The site on this target asks a binder to do two things at once. Small and greasy helix residues offer shallow packing, while acidic residues and an arginine stand close by and make any buried charge or unpaired polar group a risk. The target is a DUF1330 domain-containing protein from Chloroflexota, and the binder is a nanobody. All the structures and binding effects described here were computed, and only experiments could confirm them.

Target sequence: MEPHAQGSDTGKTAYLVGDIEVTDPEKYGEYASGVPETVAAYGGKYLVRGVSGEVLEGLWQPNRLVVLEFESMERAKAWYDSPEYADLKKIRQNASIGNLIFADGA

Starting nanobody sequence: QVQLVETGGGLVQPGGSLRLSCTASGFTFDRYLMTWYRQAPGKQRELVAVIDASSSYTNYTDSVRGRFTISRDNTKNMVYLQMNSLKPEDTAVYYCNVLLKKSWGQGTQVTVSS

Predicted complex (target, then binder):
């Protein structure tokens, strides 16, 4: 008996928005080559991958913009905290200065 | 020393079914998401299906959705791929994987041909 929902999703996608300053390009390259498989395995995809944005106004001058879309906040957090991502996370943190957030979609 | 052994491939007619098995060792199997990939001649290896550690989440590439089912048995350290309604474009070597390191088994050949 279907209780009330059409699917299992609560209807909101989730996003990782990152602004990353690379401090060790060789090590960051190792991260960048390995991470897409982990994102895909957790139901994510790149919407913006490492391009500089065009500044329209304000004081923010981003370096390397990254936007990931996940099926849900639960899947996004599962990816970030996953054993599959853990070593890559350490590489990124040691090879860059990053500002990363999760945000619910509309 | 991750080891992955794929079995169950074979030659099958279009519309047929096969069940692939993967035995995994060298890591704590029940903590990790498992995947199936495939590689057709002249193409890059592509992700086919994923299953998380508890079997609470599965996902598939669009070309196999509704025809393939991934499952796992954490008591036996095994992952499976049930392949139904097989098509010639499913012809490939199939690999299971855990994304800890670049450690691949020999794969198992699936050939769908009349």
């Amino acid at each position: 008996m279907e209780p009330h929902a059409q699917g299992s999703d609560t209807g909101k996608t989730a996003y990782l928005v990152g602004d990353i300053e690379v401090t060790d390009p060789e090590k960051y390259g190792e991260y960048a080559s390995g991470v897409p498989e982990t994102v895909a395995a957790y139901g994510g995809k790149y919407l913006v991958r490492g391009v500089s944005g065009e500044v329209l106004e304000g004081l923010w001058q981003p370096n390397r913009l990254v936007v990931l879309e996940f099926e849900s906040m639960e899947r996004a957090k599962a990816w970030y905290d996953s054993p599959e991502y853990a070593d890559l996370k350490k590489i990124r943190q040691n090879a860059s200065i990053g500002n990363l957030i999760f945000a619910d979609g509309a | 020393q991750v080891q992955l052994v794929e079995t169950g491939g074979g030659l099958v007619q279009p519309g047929g079914s096969l069940r692939l098995s993967c035995t995994a060792s060298g890591f704590t199997f029940d903590r990790y998401l498992m995947t199936w990939y495939r590689q057709a001649p002249g193409k890059q290896r592509e992700l086919v299906a994923v299953i998380d550690a508890s079997s609470s989440y599965t996902n598939y590439t669009d070309s196999v959705r509704g025809r393939f089912t991934i499952s796992r048995d954490n008591t036996k350290n095994m992952v499976y791929l049930q392949m139904n309604s097989l098509k010639p474009e499913d012809t490939a070597v199939y690999y299971c994987n855990v994304l800890l390191k670049k450690s691949w088994g020999q794969g198992t050949q699936v050939t769908v041909s009349s």

In the starting model, CDR1 supplied Tyr32, against the target's Pro83 and Glu84, and Leu33, against Ala41 and Tyr42, with a backbone hydrogen bond to Glu84. In CDR2, Val50 met Ala41, Asp52 formed a salt bridge with Arg75, Tyr57 packed on Glu71 and Arg75 while hydrogen-bonding to Glu71, and Asn59 also hydrogen-bonded to Glu71. Leu99 in CDR3 lay on Glu37. This was the first parent.

The first variant, Y32H+L33F+Y57M+N59H, changed both CDR1 contacts and both CDR2 partners of Glu71. Predicted effect on the binder's hold on the target: looser. The parent stayed, and the model gave no reliable placement for the new side chains. Methionine cannot replace tyrosine's side-chain hydrogen bond, which may have contributed, but four swaps came together.

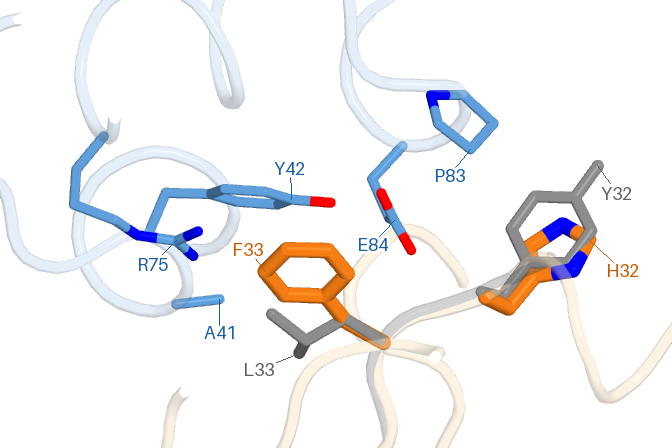
L33F and Y32H laid onto the parent's pose, with target residues Ala41, Tyr42, Arg75, Pro83 and Glu84; old side chains are gray, new ones orange and the target's blue. Only one of the repeated predictions is pictured each time, with dashes for its possible hydrogen bonds; the description keeps to bonds found in a majority of the models.

Next came Y32V+L33N+V50Y+L99Y, touching the binder's contacts with Pro83, Glu84, Ala41, Tyr42 and Glu37. Honestly, this variant looked like a step backward in the predictions, and the parent was kept. No dependable new contacts emerged. Asparagine at 33 would put a polar group where leucine had met Ala41 and Tyr42, one plausible cost among several.

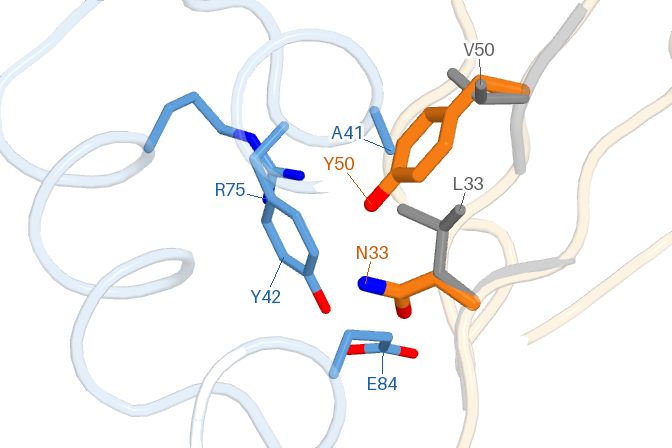
L33N and V50Y laid onto the parent's pose, near target residues Ala41, Tyr42, Arg75 and Glu84.

Y57W+N97H paired a CDR2 swap at the Glu71 and Arg75 contact with a CDR3 swap at a residue that had no steady target contact. What this variant did to predicted binding, relative to the parent, was improve it, and it became the new parent. Trp57 kept the Glu71 hydrogen bond and packed on Pro3, Ala5, Tyr42, Gly43, Glu71 and Arg75. The pose shifted, and Leu99 now reached Glu84. Tryptophan's larger aromatic surface probably helped, though His97 came with it and still made no steady contact.

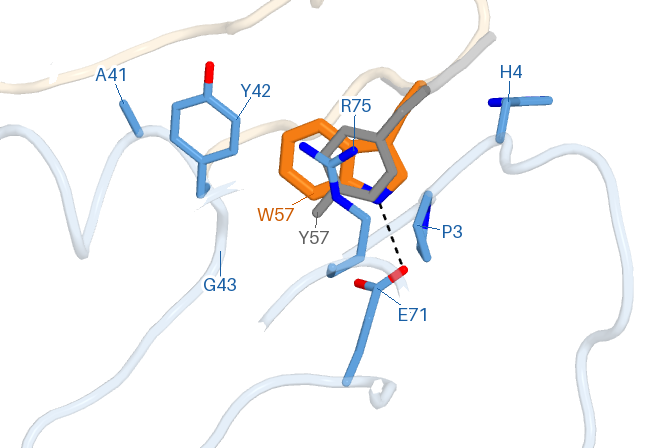
Y57W beside target residues Pro3, His4, Ala41, Tyr42, Gly43, Glu71 and Arg75.

L33W+L99R then replaced Leu33, on Ala41 and Tyr42, and Leu99, which by now packed on Glu37, Thr38 and Glu84. Predicted effect on the hold: much looser, so the parent stood. Neither new side chain was placed reliably. Arginine's charge should suit two glutamates, so charge does not explain the loss; tryptophan's bulk at 33 may have.

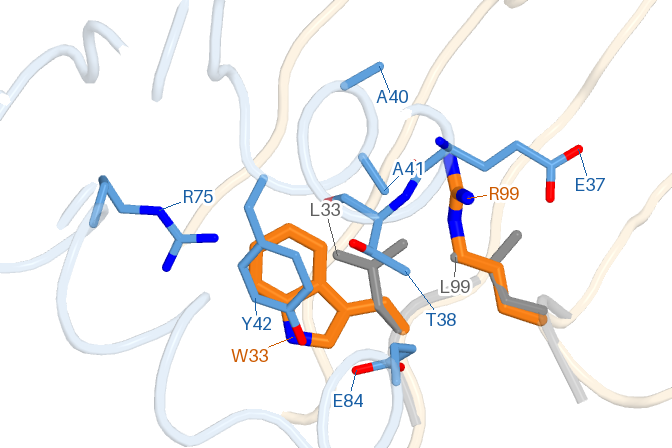
L99R and L33W laid onto the parent's pose, around target residues Glu37, Thr38, Ala40, Ala41, Tyr42, Arg75 and Glu84.

R31A+L33K+W57L+N59I altered Arg31, which only grazed Pro83, along with Leu33, the broad Trp57 contact, and Asn59, now against Met1. Honestly, this looked like a large step backward by prediction, and the parent was retained. The model was too uncertain to show replacement contacts. Leucine at 57 gives up both the aromatic surface and the side-chain hydrogen bond, a likely part of the cost.

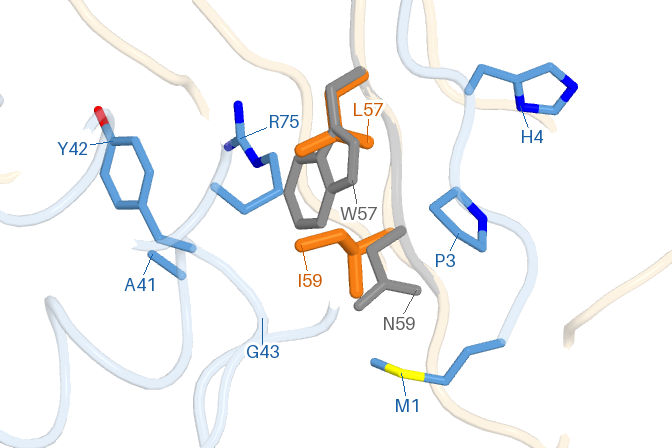
W57L and N59I laid onto the parent's pose, near target residues Met1, Pro3, His4, Ala41, Tyr42, Gly43 and Arg75.

L33F+S56L tested an aromatic ring at the Ala41 and Tyr42 contact, plus a greasy side chain at CDR2 residue 56, where serine had only brushed Gln6. What this variant did to predicted binding was reduce it severely, leaving the parent in place. Neither residue settled convincingly. Phenylalanine may be too bulky for leucine's place, but the swaps were not separated.

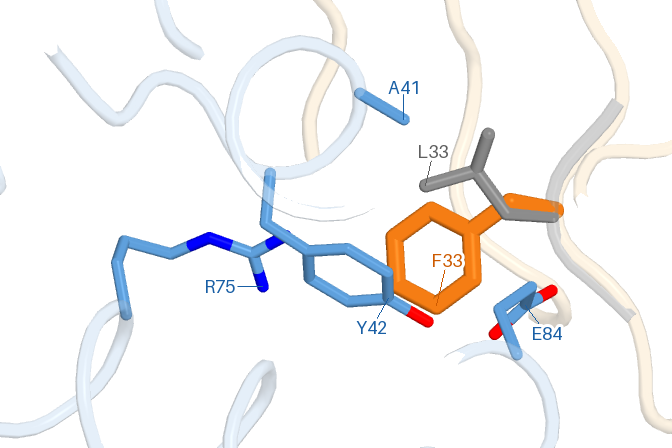
L33F laid onto the parent's pose, with target residues Ala41, Tyr42, Arg75 and Glu84.

D52V+N59Y removed the CDR2 aspartate that was bridged to Arg75 and replaced the asparagine lying against Met1. Predicted effect on the hold: much looser, and the parent was unchanged. New contacts could not be read with any assurance. Valine has no charge to pair with Arg75, which offers a simple partial explanation.

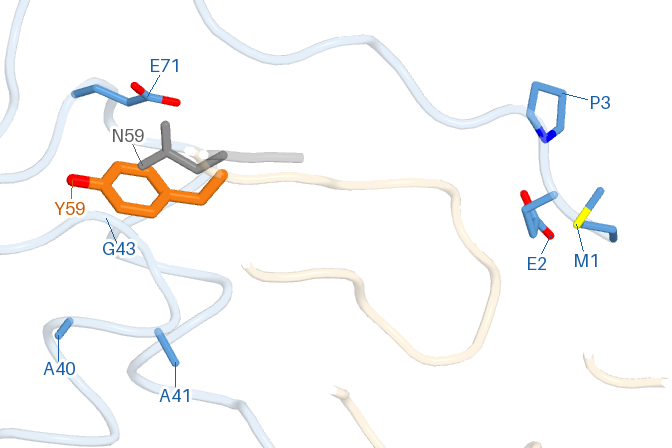
N59Y near target residues Met1, Glu2, Pro3, Ala40, Ala41, Gly43 and Glu71.

V50K+S56N+N59W+L99S combined three CDR2 swaps with one in CDR3. Val50 had lightly touched Ala41, Ser56 Gln6, and Asn59 Met1, while Leu99 packed on Glu37, Thr38 and Glu84. Honestly, this variant looked far weaker in the predictions, and the parent carried on. None of the new side chains had a trustworthy position. Serine is too small and polar to replace leucine's greasy surface, so L99S is one suspect.

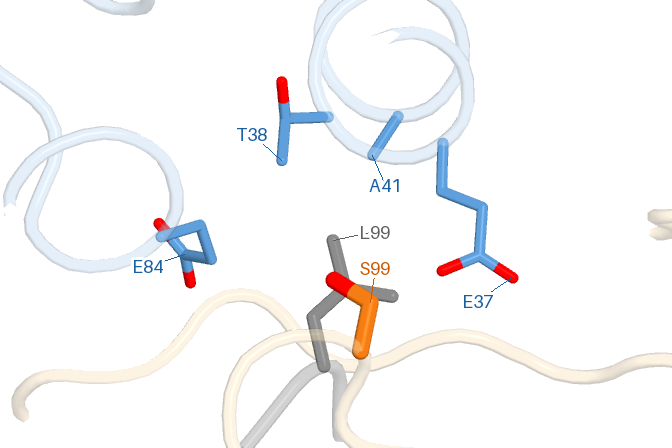
L99S laid onto the parent's pose, beside target residues Glu37, Thr38, Ala41 and Glu84.

R31N+T58A touched only the edge of the interface: Arg31 skimmed Pro83, and Thr58 in CDR2 skimmed His4. What this variant did to predicted binding was reduce it greatly, so the parent remained. The model left the new contacts unresolved, and the slight old ones do not explain so large a loss.

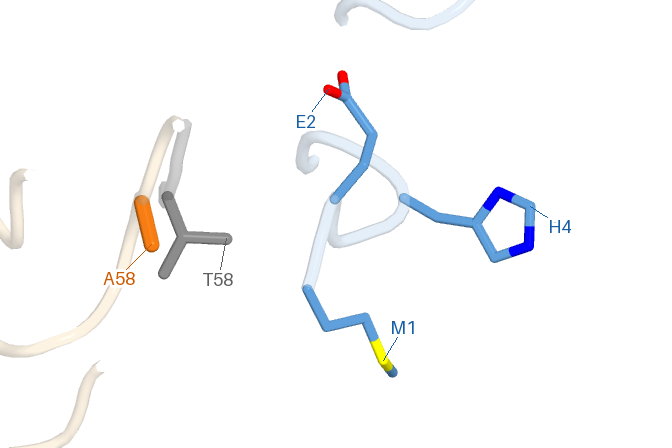
T58A near target residues Met1, Glu2 and His4.

L33V+W57N trimmed Leu33 at Ala41 and Tyr42 and replaced Trp57, with its wide packing and Glu71 hydrogen bond. Predicted effect on the hold: much looser; the parent was kept. Neither substitute was positioned clearly. Asparagine can form hydrogen bonds but lacks tryptophan's aromatic surface, which may matter here.

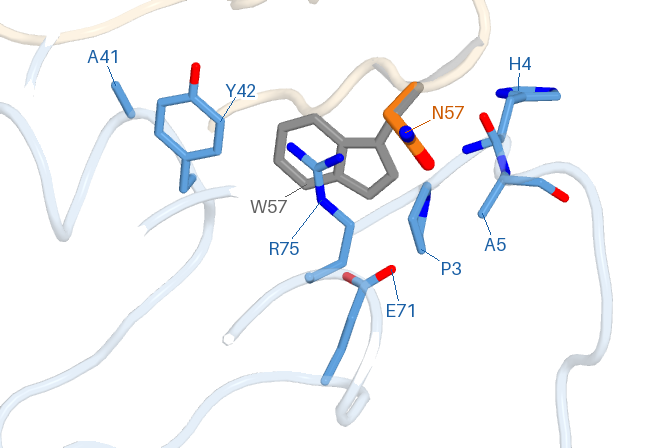
W57N laid onto the parent's pose, with target residues Pro3, His4, Ala5, Ala41, Tyr42, Glu71 and Arg75.

T28S+A53R+S55G+W57F changed three residues without steady target contacts, one in CDR1 and two in CDR2, together with Trp57. Honestly, it looked like a big step backward by prediction, and the parent survived. The new interface was not resolved. Phenylalanine keeps an aromatic ring but is smaller and has no side-chain hydrogen-bonding group, a plausible weakness.

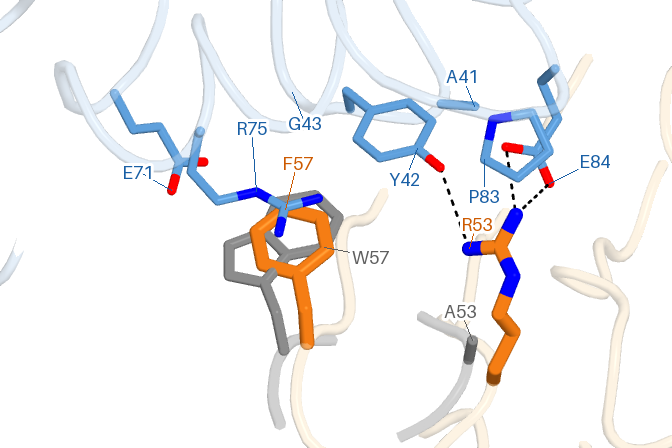
W57F and A53R near target residues Ala41, Tyr42, Gly43, Glu71, Arg75, Pro83 and Glu84.

T58L+L99Y put leucine where threonine had brushed His4, and tyrosine where leucine had packed on Glu37, Thr38 and Glu84. What this variant did to predicted binding was reduce it, and the parent stayed. Leu58 lightly met Pro3 and His4; Tyr99 held Glu37 and Glu84 and exchanged Thr38 for Ala41. With so much contact preserved, the model does not explain the loss.

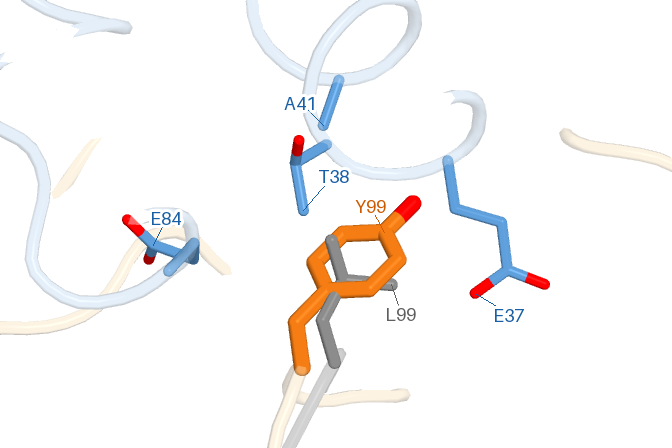
L99Y with target residues Glu37, Thr38, Ala41 and Glu84.

A53R+W57F returned to two earlier swaps without their companions. Predicted effect on the hold: looser, so the parent was not replaced. Arg53 formed a salt bridge with Glu84, but Phe57 kept only Tyr42 and Arg75. As the pose shifted, Tyr32 lost Pro83 and Glu84 and Leu33 lost Ala41, while Tyr37 gained Glu37 and Leu100 gained Pro83 and Glu84. The new charge pair apparently did not repay the lost packing.

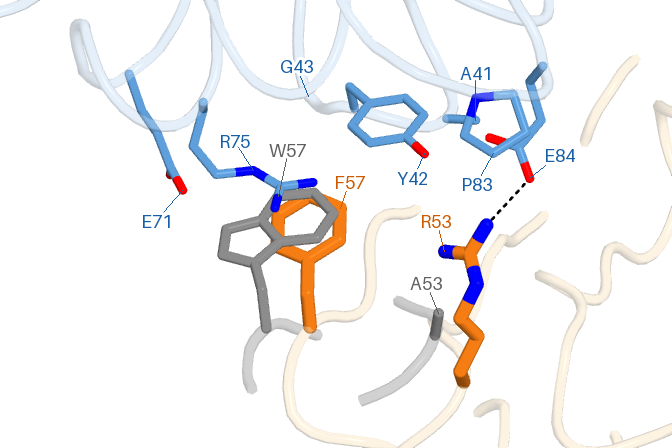
A53R and W57F near target residues Ala41, Tyr42, Gly43, Glu71, Arg75, Pro83 and Glu84.

Y32S+N59V replaced the tyrosine on Pro83 and Glu84 and the asparagine on Met1. Honestly, this variant looked like a step backward in the predictions; the parent held. Ser32 made no steady contact, and Val59 packed on Gly43. The shifted pose lost the Asp52 salt bridge and Leu33's backbone hydrogen bond, despite new contacts from Leu33 to Glu84, Tyr37 to Glu37 and Leu47 to Ala40. Serine is probably too small to fill tyrosine's role.

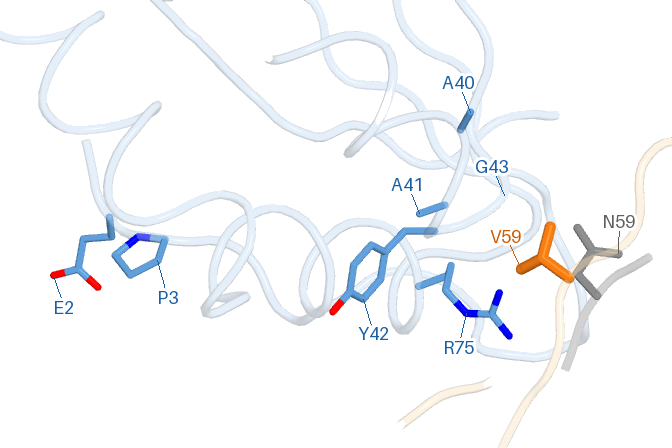
N59V with target residues Glu2, Pro3, Ala40, Ala41, Tyr42, Gly43 and Arg75.

L33I+L99R made a conservative change at the Ala41 and Tyr42 contact and put a charge at the Glu37, Thr38 and Glu84 contact. What this variant did to predicted binding was reduce it sharply, and the parent continued. The modelled positions were unreliable. Losing leucine's greasy surface at 99 may have cost more than arginine's charge could return.

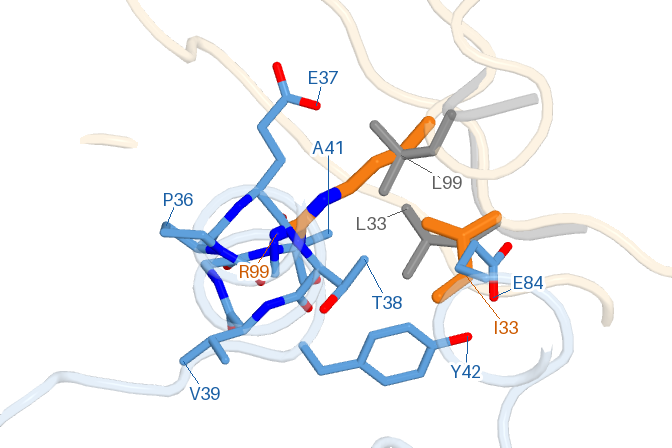
L99R and L33I laid onto the parent's pose, near target residues Val35, Pro36, Glu37, Thr38, Val39, Ala40, Ala41, Tyr42 and Glu84.

V50A+L100V shortened a CDR2 side chain that grazed Ala41 and a CDR3 side chain with no steady contact. Predicted effect on the hold: tighter, making this the new parent. Ala50 still grazed Ala41, while Val100 packed on Pro83 and Glu84. The pose shifted: Tyr37 hydrogen-bonded to Glu37, Leu47 reached Ala40 and Trp57 reached Ala41, though Tyr32 lost Glu84. Less bulk may have allowed this closer arrangement, but the two swaps cannot be ranked.

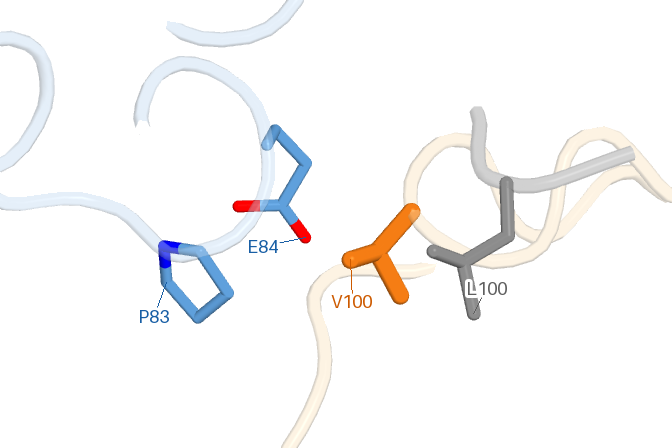
L100V beside target residues Pro83 and Glu84.

L33I+S55G+L99I+K101S changed two greasy contact residues, on Ala41 and Tyr42 and on Glu37, Thr38 and Glu84, plus two residues without steady contacts. Honestly, this looked like an improvement in the predictions, and it became the parent. Ile33 kept its contacts and backbone hydrogen bond and added packing on Glu84; Ile99 kept all three of its neighbors. Tyr32 regained Glu84, while Tyr37's hydrogen bond, Trp57's contact with Ala41 and Val100's with Glu84 were lost. Isoleucine seems to preserve the greasy character both places use, but the gain belongs to the set.

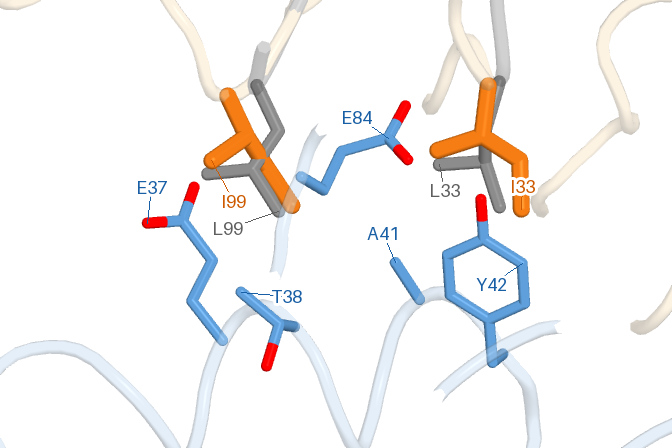
L99I and L33I with target residues Glu37, Thr38, Ala41, Tyr42 and Glu84.

Y32L+N59F replaced the tyrosine on Pro83 and Glu84 and an asparagine now just grazing Gly43. What this variant did to predicted binding was reduce it greatly, so the parent stayed. Leu32 kept Pro83 but lost Glu84, and Phe59 packed more firmly on Gly43. Leucine lacks tyrosine's ring and hydroxyl, which may explain part of the loss.

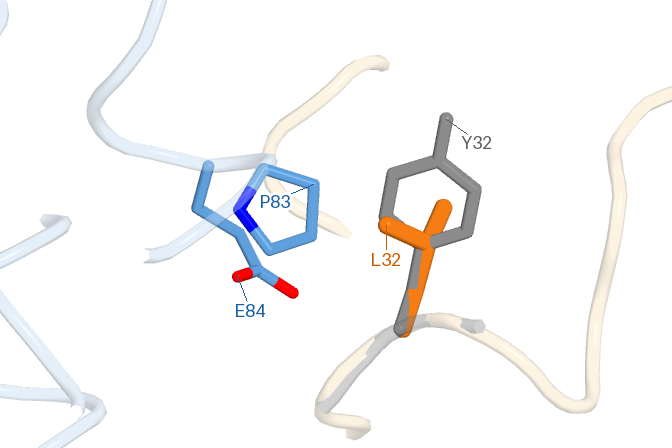
Y32L beside target residues Pro83 and Glu84.

Y32F+I99D removed only the hydroxyl from Tyr32 and put an acid where Ile99 had packed on Glu37, Thr38 and Glu84. Predicted effect on the hold: much looser, and the parent was kept. No reliable new contacts appeared. Aspartate near two glutamates invites charge repulsion, the likeliest problem, though Y32F was not tested alone.

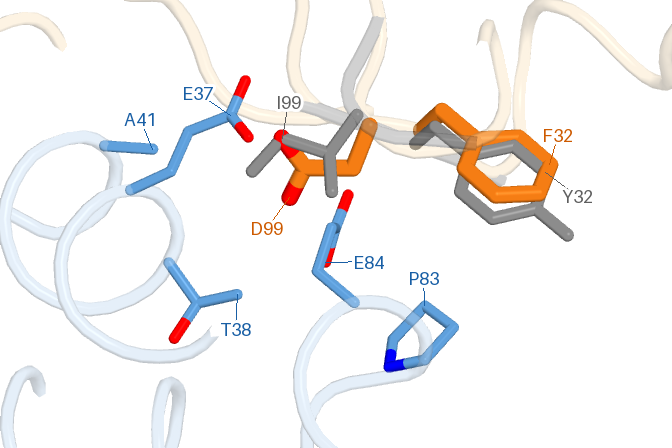
I99D and Y32F laid onto the parent's pose, near target residues Glu37, Thr38, Ala41, Pro83 and Glu84.

The best design was therefore the L33I+S55G+L99I+K101S variant, which also carried Y57W, N97H, V50A and L100V. It was predicted to bind far better than the start.

Final nanobody sequence: QVQLVETGGGLVQPGGSLRLSCTASGFTFDRYIMTWYRQAPGKQRELVAAIDASGSWTNYTDSVRGRFTISRDNTKNMVYLQMNSLKPEDTAVYYCHVIVSKSWGQGTQVTVSS

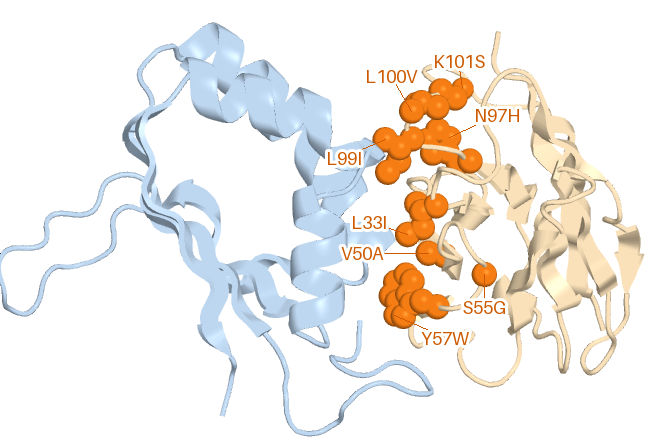
The whole final complex, with the target in pale blue, the binder in pale orange, and the side chains that differ from the start as orange spheres.

Taken together, the predictions favor a binder that meets this target's helices with medium-sized greasy side chains and frames them with two aromatics. Position 33 should carry leucine or isoleucine against Ala41 and Tyr42, with its backbone bonded to Glu84; variants with larger aromatic, polar or charged residues there all fared worse, as did the one with valine. Position 99 likewise favored leucine or isoleucine beside Glu37, Thr38 and Glu84. Serine, tyrosine, arginine and aspartate all appeared in losing sets, so nearby acids alone do not justify a positive charge.

Tryptophan looks best at 57, where it packs on Tyr42, Gly43 and Arg75 and hydrogen-bonds to Glu71; every set that replaced it lost ground. Tyrosine is the safest choice at 32, against Pro83 and Glu84, since no substitute appeared in a winning set. Leu47 adds packing on Ala40, and His97 a hydrogen bond to Glu37 in the final model. Small residues at 50 and 100 are compatible with the best arrangement, while larger or charged ones at 50 appeared only in losing sets.

Other advice is less certain. Asp52 is worth keeping because its one replacement fared badly, though its salt bridge is not among the final model's main contacts. Asn59 is also best left alone, as every set that changed it lost. Almost all these swaps were tested in company, so the preferences describe combinations more securely than single residues.